Designing a minibinder against ribonuclease VapC3

The target is ribonuclease VapC3 from the TACK group of archaea, and the sequence used here may be just one domain of it. The binding site is mostly helical, with aromatic and aliphatic side chains bordered by charged ones.

Target sequence: MAAEKIVIDASIIAKCFLEEKYSDKASKLMDAHTSGRFRLVAPSLIVYEVLNALKRSNIYTKEELTLVSQSINKYDFELWDLEEGLKEEVIKIAVGYGLSVYDASYIALARVLNTTFFTADEELVRRTKDLKLTKHVREV

Starting binder, 63 residues: RWERLFESVASDGLTPEEMALLLRRSRAFIPPMAKYRHKGDEEQLEEVEDLFERFLEAFRARR

Modelled complex:
Amino acid sequence: MAAEKIVIDASIIAKCFLEEKYSDKASKLMDAHTSGRFRLVAPSLIVYEVLNALKRSNIYTKEELTLVSQSINKYDFELWDLEEGLKEEVIKIAVGYGLSVYDASYIALARVLNTTFFTADEELVRRTKDLKLTKHVREV
Amino acid sequence: RWERLFESVASDGLTPEEMALLLRRSRAFIPPMAKYRHKGDEEQLEEVEDLFERFLEAFRARR
Repeated sequence: MAAEKIVIDASIIAKCFLEEKYSDKASKLMDAHTSGRFRLVAPSLIVYEVLNALKRSNIYTKEELTLVSQSINKYDFELWDLEEGLKEEVIKIAVGYGLSVYDASYIALARVLNTTFFTADEELVRRTKDLKLTKHVREV
Repeated sequence: RWERLFESVASDGLTPEEMALLLRRSRAFIPPMAKYRHKGDEEQLEEVEDLFERFLEAFRARR
């Protein structure tokens, strides 16, 4: 059986592991992924963003940060590199909505996969509302 | 395995703040262990359990 794909960004990871607000909603997405009910997907950029969020939280030593990062790799999210087909869509969305290439990459991926992008970034949800594919994590 | 180490660390006189921090920092290790337990992938399960044990040792050592 093919699991439904859902796009997430680093803000979902942060809600799950570093923050309390919406952590229950973010955890539901993570649990669905680890159980195989859904497959969580993201641009490979998310790996850098998650590591940066963990580091900036200042709650980990170097050794702890290394181990947590390695554990997150074992979640085995489906990561997409910036290939030509995806790149064209990223450029269209970044230019069309005045977004950074980084933010546009998540939305572009959701559009290519014809699925939903969940984020905790309320401003990003508001700015891309007319695409009808970005949802705030509260809606989980 | 890691359950005994976790109980040992948790019982070591942590303040409520330290306990909350331990639990919060531990969150990332649990879902992959459940995943690989369900899949029956003993090699991957052991790797994640080893990561968590090393994390717990590091947490205890810095106290």

All the structures and binding outcomes here come from computation, and none has been measured.

The binder starts out gripping the target with its second and third helices. From helix 2, Ala28 rests against target Phe17, Phe29 against Leu67, Val68 and Ser71, and Pro31 and Pro32 against Tyr75. From helix 3, Gln44, Glu47 and Val48 gather around target Lys74, while Leu51, Arg54 and Phe55 follow the same target helix toward Glu64. Each trial edits the best design so far, which I call the template.

1. The binder with Arg54Glu is predicted to be a weaker hit than the template. Position 54, in helix 3, touches target Leu67 with either side chain, so the contacts alone don't explain the drop. Target Glu63 and Glu64 lie about a turn from Leu67, and giving up a positive charge near that acidic patch may be the cost. Arg54 stays.

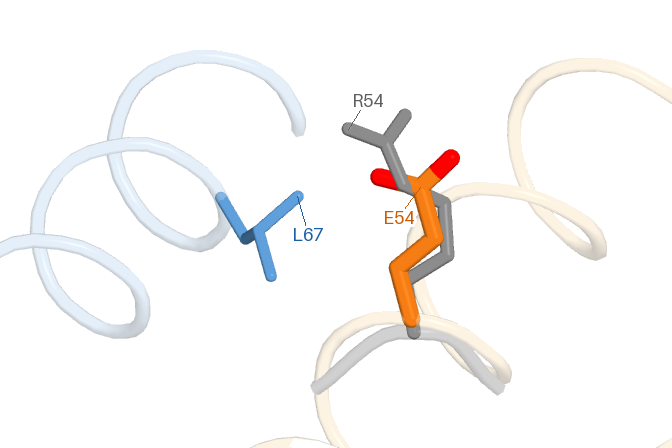
Arg54Glu beside target Leu67, with the old side chain in gray, the new one in orange and the target residue in blue. Dashes in these pictures mark polar contacts in a single prediction; the discussion ignores those that don't recur across predictions.

2. With Leu51Phe, predicted binding suffers badly. The leucine in helix 3 lies against target Gln70 and Ser71, whereas the variant cannot be placed on the target with any confidence. A plausible reading is that the two helices sit too close here to accommodate a rigid aromatic ring. The edit is dropped.

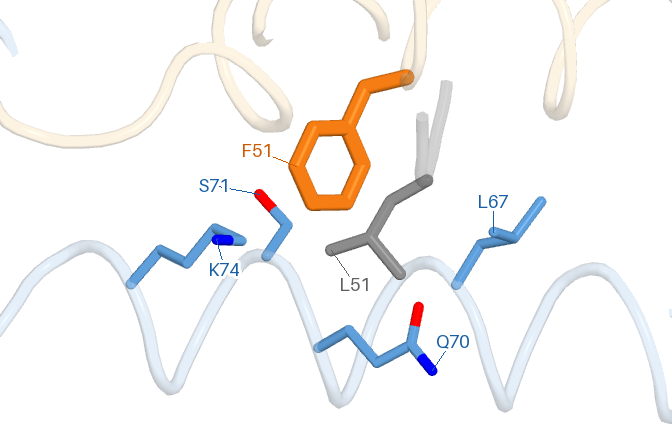
Leu51Phe with target Leu67, Gln70, Ser71 and Lys74.

3. According to the prediction, the Val48Tyr variant binds the target far worse than the template. Val48 gives target Lys74 a compact nonpolar surface to lean on, which suits the long hydrocarbon stem of a lysine. With tyrosine, no reliable binding mode emerges. The much larger side chain probably crowds the cluster around that lysine, and the template keeps its valine.

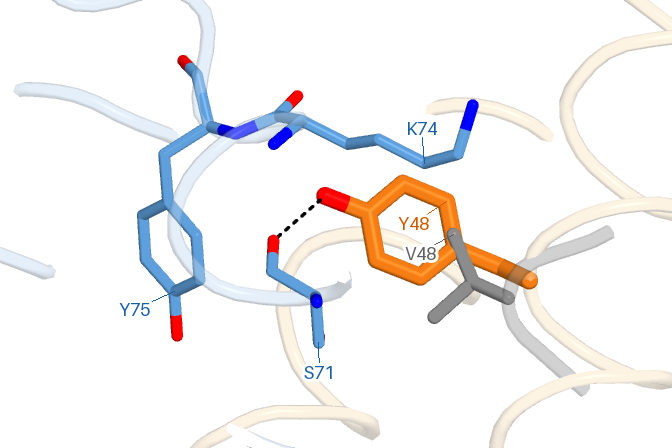
Val48Tyr with target Ser71, Lys74 and Tyr75.

4. Here is the call for Phe55Arg: predicted binding is sharply down. Phe55 reaches from helix 3 across target Glu64, Leu67 and Val68, and the arginine variant has no trustworthy docked position. Arginine could in principle pair with the glutamate, but its charged tip is a poor cover for leucine and valine, which likely matters more. Phe55 remains.

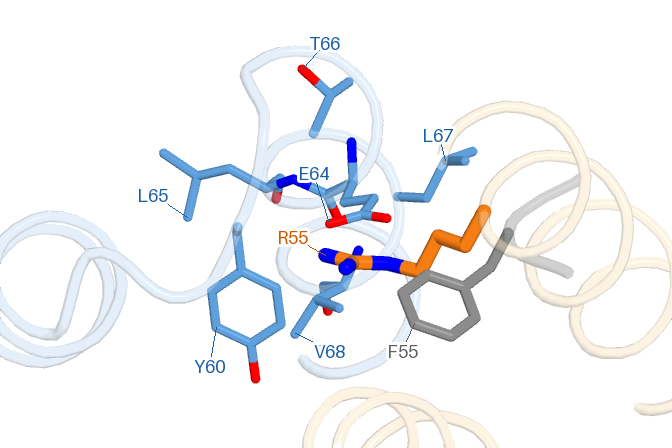
Phe55Arg, with the variant laid onto the earlier design's pose, near target Tyr60, Glu64, Leu67 and Val68.

5. For modelled binding to the target, Pro31Val is harmful. Valine meets target Thr34 and Tyr75 just as the helix 2 proline does. Elsewhere, binder Arg24 picks up target Phe17, and binder Phe55 loses Leu67. Valine branches right next to the backbone, and that bulk may shift how the binder sits. The template is unchanged.

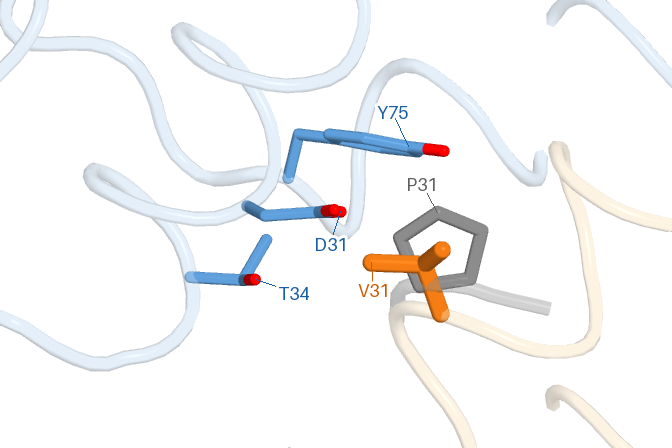
Pro31Val with target Asp31, Thr34 and Tyr75.

6. Arg54Ile is expected to render the binder less potent at binding the target. Isoleucine keeps the contact with target Leu67, while binder Phe55 loses Val68 and binder Arg24 gains Phe17. An acidic and a hydrophobic replacement have now both kept Leu67 and both fallen short, which suggests that arginine's charge or reach adds something beyond packing. Arg54 stays again.

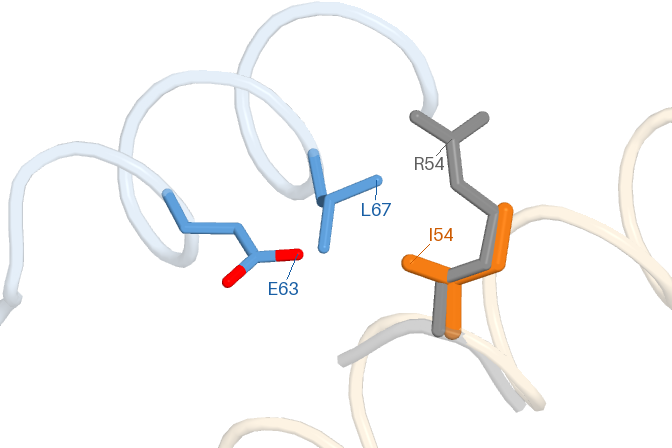
Arg54Ile with target Glu63 and Leu67.

7. The binder with Glu47Gln is computed to be a comparable hit to the template. The salt bridge from this helix 3 position to target Lys74 becomes a hydrogen bond. Glutamine has about the same reach as glutamate, so a neutral partner at the right distance appears to be enough. With no clear gain, the template keeps Glu47.

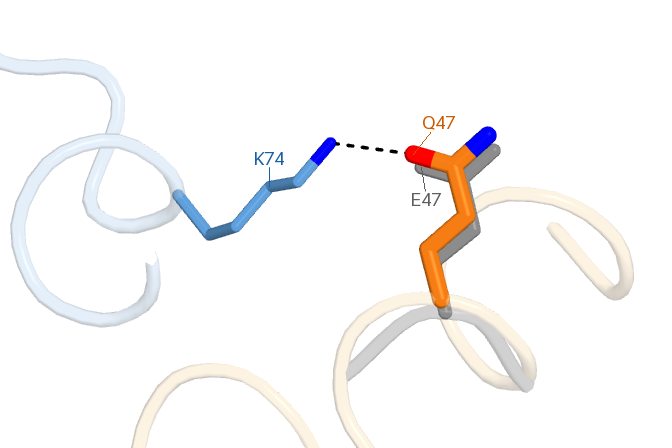
Glu47Gln facing target Lys74.

8. As for Pro31Ile, predicted binding suffers. Isoleucine retains the contacts with target Thr34 and Tyr75, and binder Arg24 again gains Phe17, so no lost contact accounts for the result. Taken with valine, it suggests that a branched hydrophobic side chain fits this spot poorly. The edit is not kept.

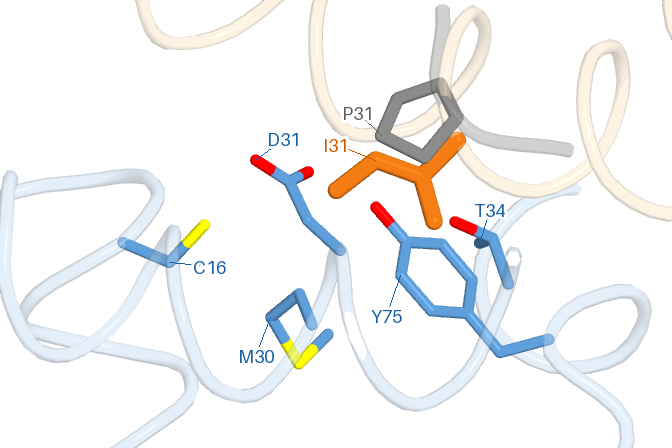
Pro31Ile with target Cys16, Met30, Asp31, Thr34 and Tyr75.

9. According to the prediction, the variant with Glu47Ile and Phe59Val binds far worse than the template. Before these helix 3 edits, Glu47 pairs with target Lys74 and Phe59 only grazes Glu64. After them, the binder's placement is too uncertain to read. Isoleucine offers the lysine no polar partner, and valine removes bulk that may support the binder's own fold, but the two effects can't be separated. Both edits are discarded.

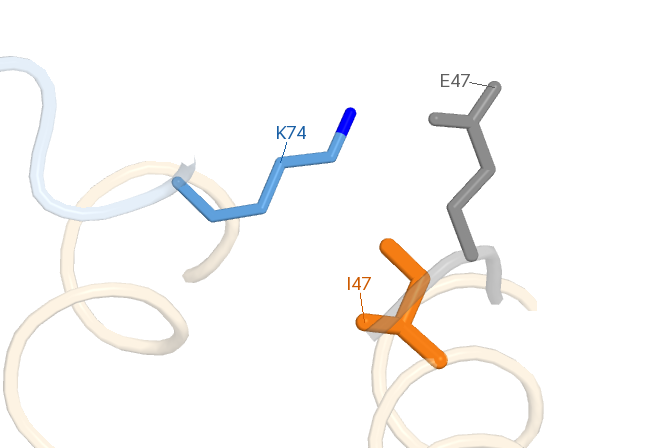
Glu47Ile near target Lys74, with the variant laid onto the earlier design's pose.

10. The call for Pro32Tyr with Lys35Arg is that computed binding is down by a wide margin. In helix 2, Pro32 nestles against target Lys74 and Tyr75. Binder Lys35 touches Thr34, hydrogen bonds to the Tyr75 backbone and forms a salt bridge with Asp76. The variant yields no convincing complex. Arginine preserves the charge, so the bulky tyrosine is the more natural suspect, though neither edit is tested alone. Neither is kept.

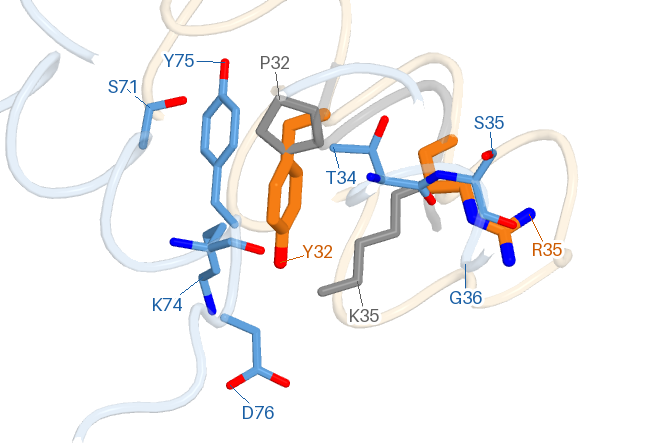
Pro32Tyr and Lys35Arg, with the variant laid onto the earlier design's pose, near target Thr34, Lys74, Tyr75 and Asp76.

11. For predicted binding, Ala28Ser together with Pro31Ser is beneficial. Ser28 keeps alanine's contact with target Phe17 and its backbone hydrogen bond to Ser71, and adds a side-chain hydrogen bond to Ser71, though the backbone bond to Tyr75 goes. Ser31 still touches target Thr34 and Tyr75. Binder Arg24 gains Cys16 and Phe17, while binder Leu51 loses Ser71. Small polar side chains seem to suit this closely fitting stretch of helix 2, but the credit belongs to the pair. Both edits enter the template.

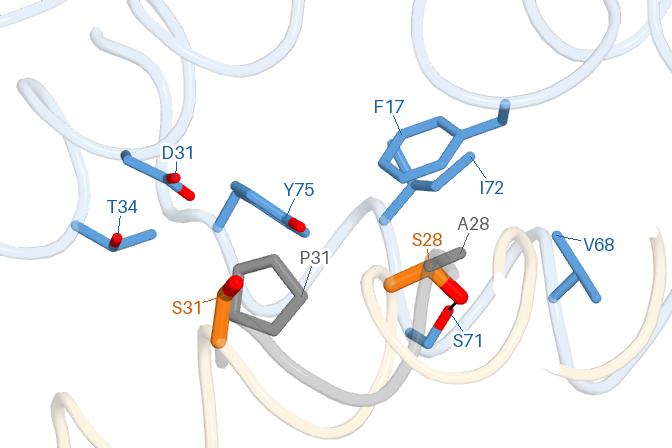
Ala28Ser and Pro31Ser with target Phe17, Asp31, Thr34, Ser71 and Tyr75.

12. Glu47Asp is predicted to make the binder less potent at binding the target. Aspartate still forms the salt bridge with target Lys74. Nearby, binder Lys35 gains a salt bridge with Asp76 and loses a hydrogen bond to the Lys74 backbone. Since glutamine is tolerated and the shorter acid is not, albeit on different templates, reach may matter more than charge here. Glu47 stays.

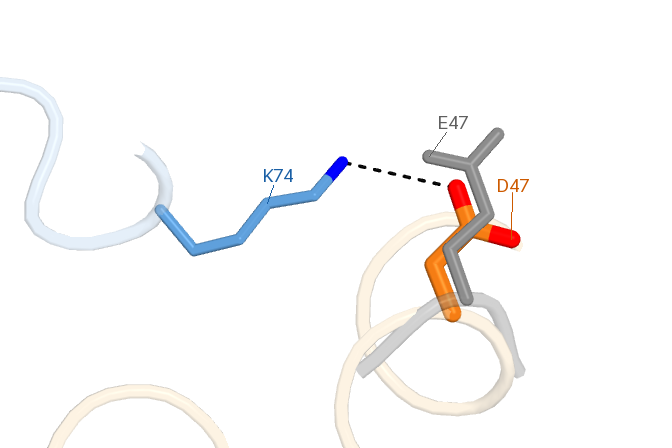
Glu47Asp facing target Lys74.

13. The binder with Arg25Val is modelled as a stronger hit than the template. Arg25, in helix 2, lies against target Ile59 and Tyr60 and hydrogen bonds to Tyr60 and the Phe17 backbone. Valine simply sits against Phe17 and Tyr60, and a compact nonpolar group may suit those aromatics better than a flexible, charged one. Its neighbours in the binder adjust too: Leu21 reaches target Ile59, Arg24 moves from Phe17 to Ser23, and the backbone hydrogen bond to Tyr75 passes from Arg27 to Ser28, which gives up its side-chain bond to Ser71. Val25 is carried forward.

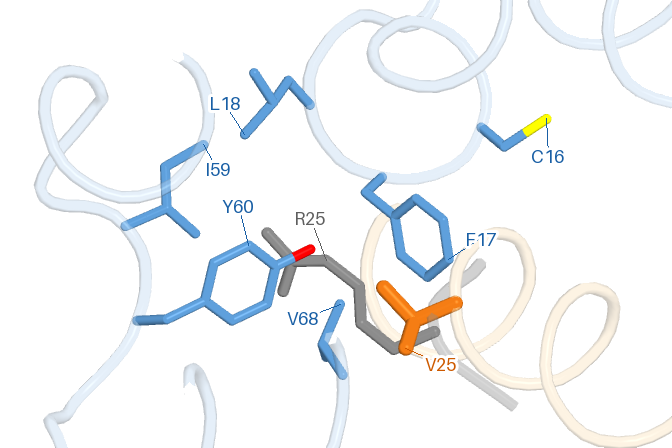
Arg25Val with target Phe17, Leu18, Ile59 and Tyr60.

14. With Pro32Leu and Leu51Met, predicted binding suffers heavily. In the template, Pro32 touches target Lys74 and Tyr75, and Leu51 touches Gln70 and Lys74. Neither replacement holds a consistent contact. The losses spread, as binder Arg24 leaves Ser23, Ser28 loses its bond to Tyr75, and Phe29 leaves Leu67. Both new residues are hydrophobic, so shape is probably the problem at one or both positions. The template stands.

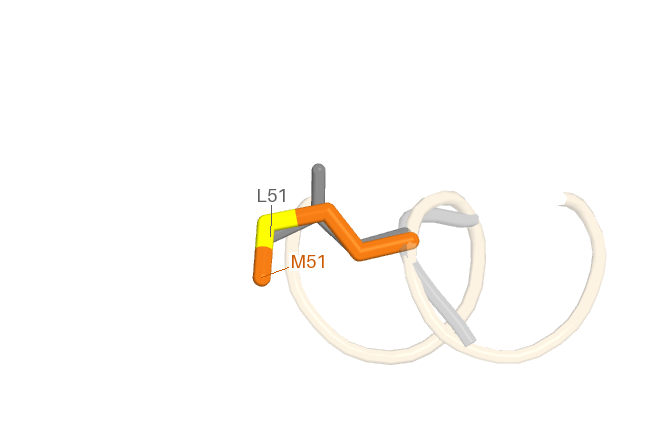
Leu51Met, with the old binder laid onto the new pose and no target residue close enough to be drawn.

15. According to the prediction, the Phe59Trp variant binds the target better than the template. Direct contacts don't explain this: Phe59 makes a backbone hydrogen bond to target Glu64, and tryptophan hardly brushes that residue. The gains appear over on helix 2, where Ala20 meets target Glu19, Leu21 meets Leu18, and Arg24 forms a salt bridge with Glu19. Meanwhile, binder Val25 loses Tyr60, and Lys35 loses its bond to the Tyr75 backbone. The larger ring may alter how the binder's helices settle together. Trp59 joins the template.

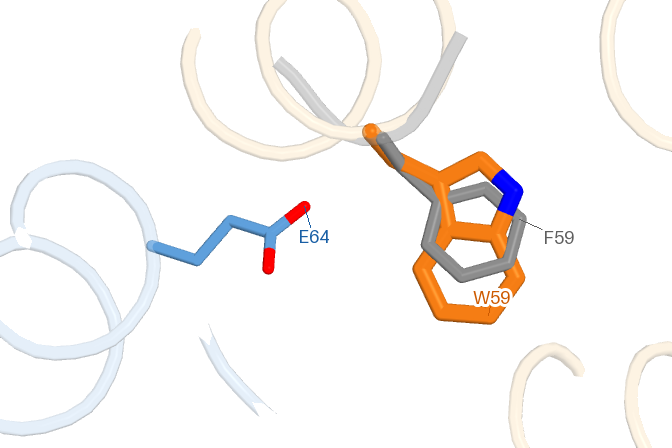
Phe59Trp near target Glu64.

16. Here is the call for Arg27Lys with Tyr36Glu: modelled binding is down. Arg27, in helix 2, forms salt bridges with target Asp24 and Asp31 and touches Ser27. Lysine keeps no stable contact, perhaps because it lacks arginine's broad, forked head. Binder Tyr36 lies against target Lys74 and hydrogen bonds to its backbone, whereas glutamate puts a negative charge near Asp76. Binder Ala20 and Arg24 also let go of Glu19, and new contacts from Arg24, Val25 and Lys35 evidently don't compensate. Either edit could be responsible, and both are dropped.

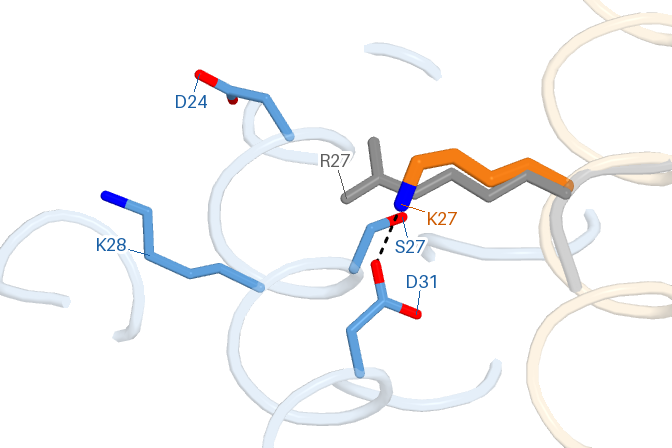
Arg27Lys with target Asp24, Ser27, Lys28 and Asp31.

17. For computed binding, Arg24Tyr with Phe29Leu is very harmful. In helix 2, Arg24 touches target Cys16 and Ser23, pairs with Glu19 and hydrogen bonds to Ser27, while Phe29 covers Leu67, Val68 and Ser71. Neither new side chain stays in touch with the target, and the binder docks differently. Removing a polar anchor and shrinking a hydrophobic one could each contribute. The template keeps both original residues.

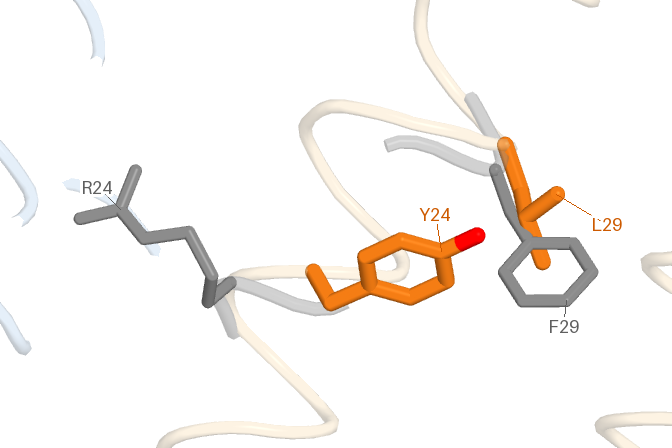
Arg24Tyr and Phe29Leu, with the old binder laid onto the new pose and no target residue near enough to be drawn.

18. Tyr36Leu is predicted to render the binder far less potent at binding the target. Tyrosine both lies along target Lys74 and hydrogen bonds to its backbone, and leucine makes no lasting contact. Elsewhere, binder Ala20 loses Glu19, Arg24 loses Ser27 and Ser28 loses its packing against Cys16, while Arg24, Val25 and Lys35 gain contacts with Leu18, Tyr60 and Tyr75 respectively. This single edit shows that position 36 matters in its own right, probably through tyrosine's reach and hydroxyl group. Tyr36 stays.

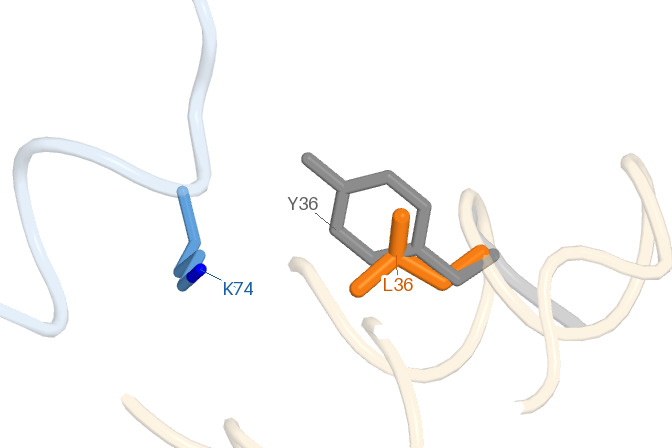
Tyr36Leu beside target Lys74.

The best design overall is the template from trial 15, carrying Arg25Val, Ala28Ser, Pro31Ser and Phe59Trp. It is predicted to bind far better than the starting binder, and its interface is modelled with confidence.

Final sequence: RWERLFESVASDGLTPEEMALLLRVSRSFISPMAKYRHKGDEEQLEEVEDLFERFLEAWRARR

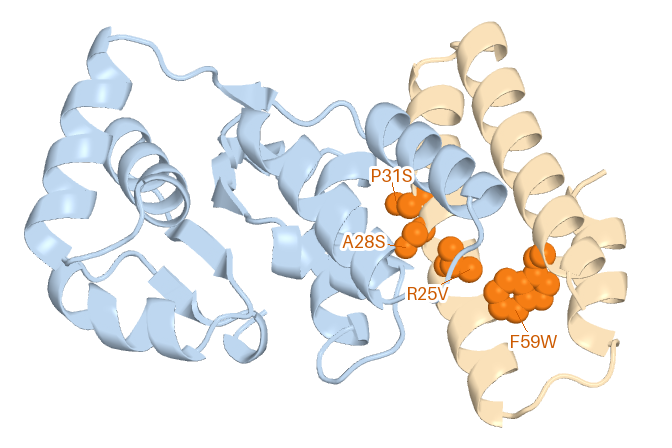
The whole final complex, with the target in pale blue, the binder in pale orange and the side chains that differ from the start as orange spheres.

So what does this target want? The predictions favor aromatic cover for target Leu67 and Val68, supplied by binder Phe29 and Phe55. They also favor a close fit around target Lys74, with compact nonpolar residues at binder positions 32, 48 and 51, tyrosine at 36, and a polar side chain as long as glutamate or glutamine at 47. Along helix 2, they prefer valine at 25 against target Phe17, and serines at 28 and 31, tested only as a pair. Binder Arg24 and Arg27 meet the acidic patch of target Glu19, Asp24 and Asp31, although neither is edited alone. Arginine is preferred at 54, and tryptophan at 59, where the benefit seems indirect.

The predictions argue against large aromatics at 48 or 51, arginine in place of Phe55, valine or isoleucine at 31, a shorter acid at 47, and leucine in place of Tyr36. Several edits that preserve charge or hydrophobicity still lower predicted binding, so side-chain length and shape deserve as much attention as chemical class.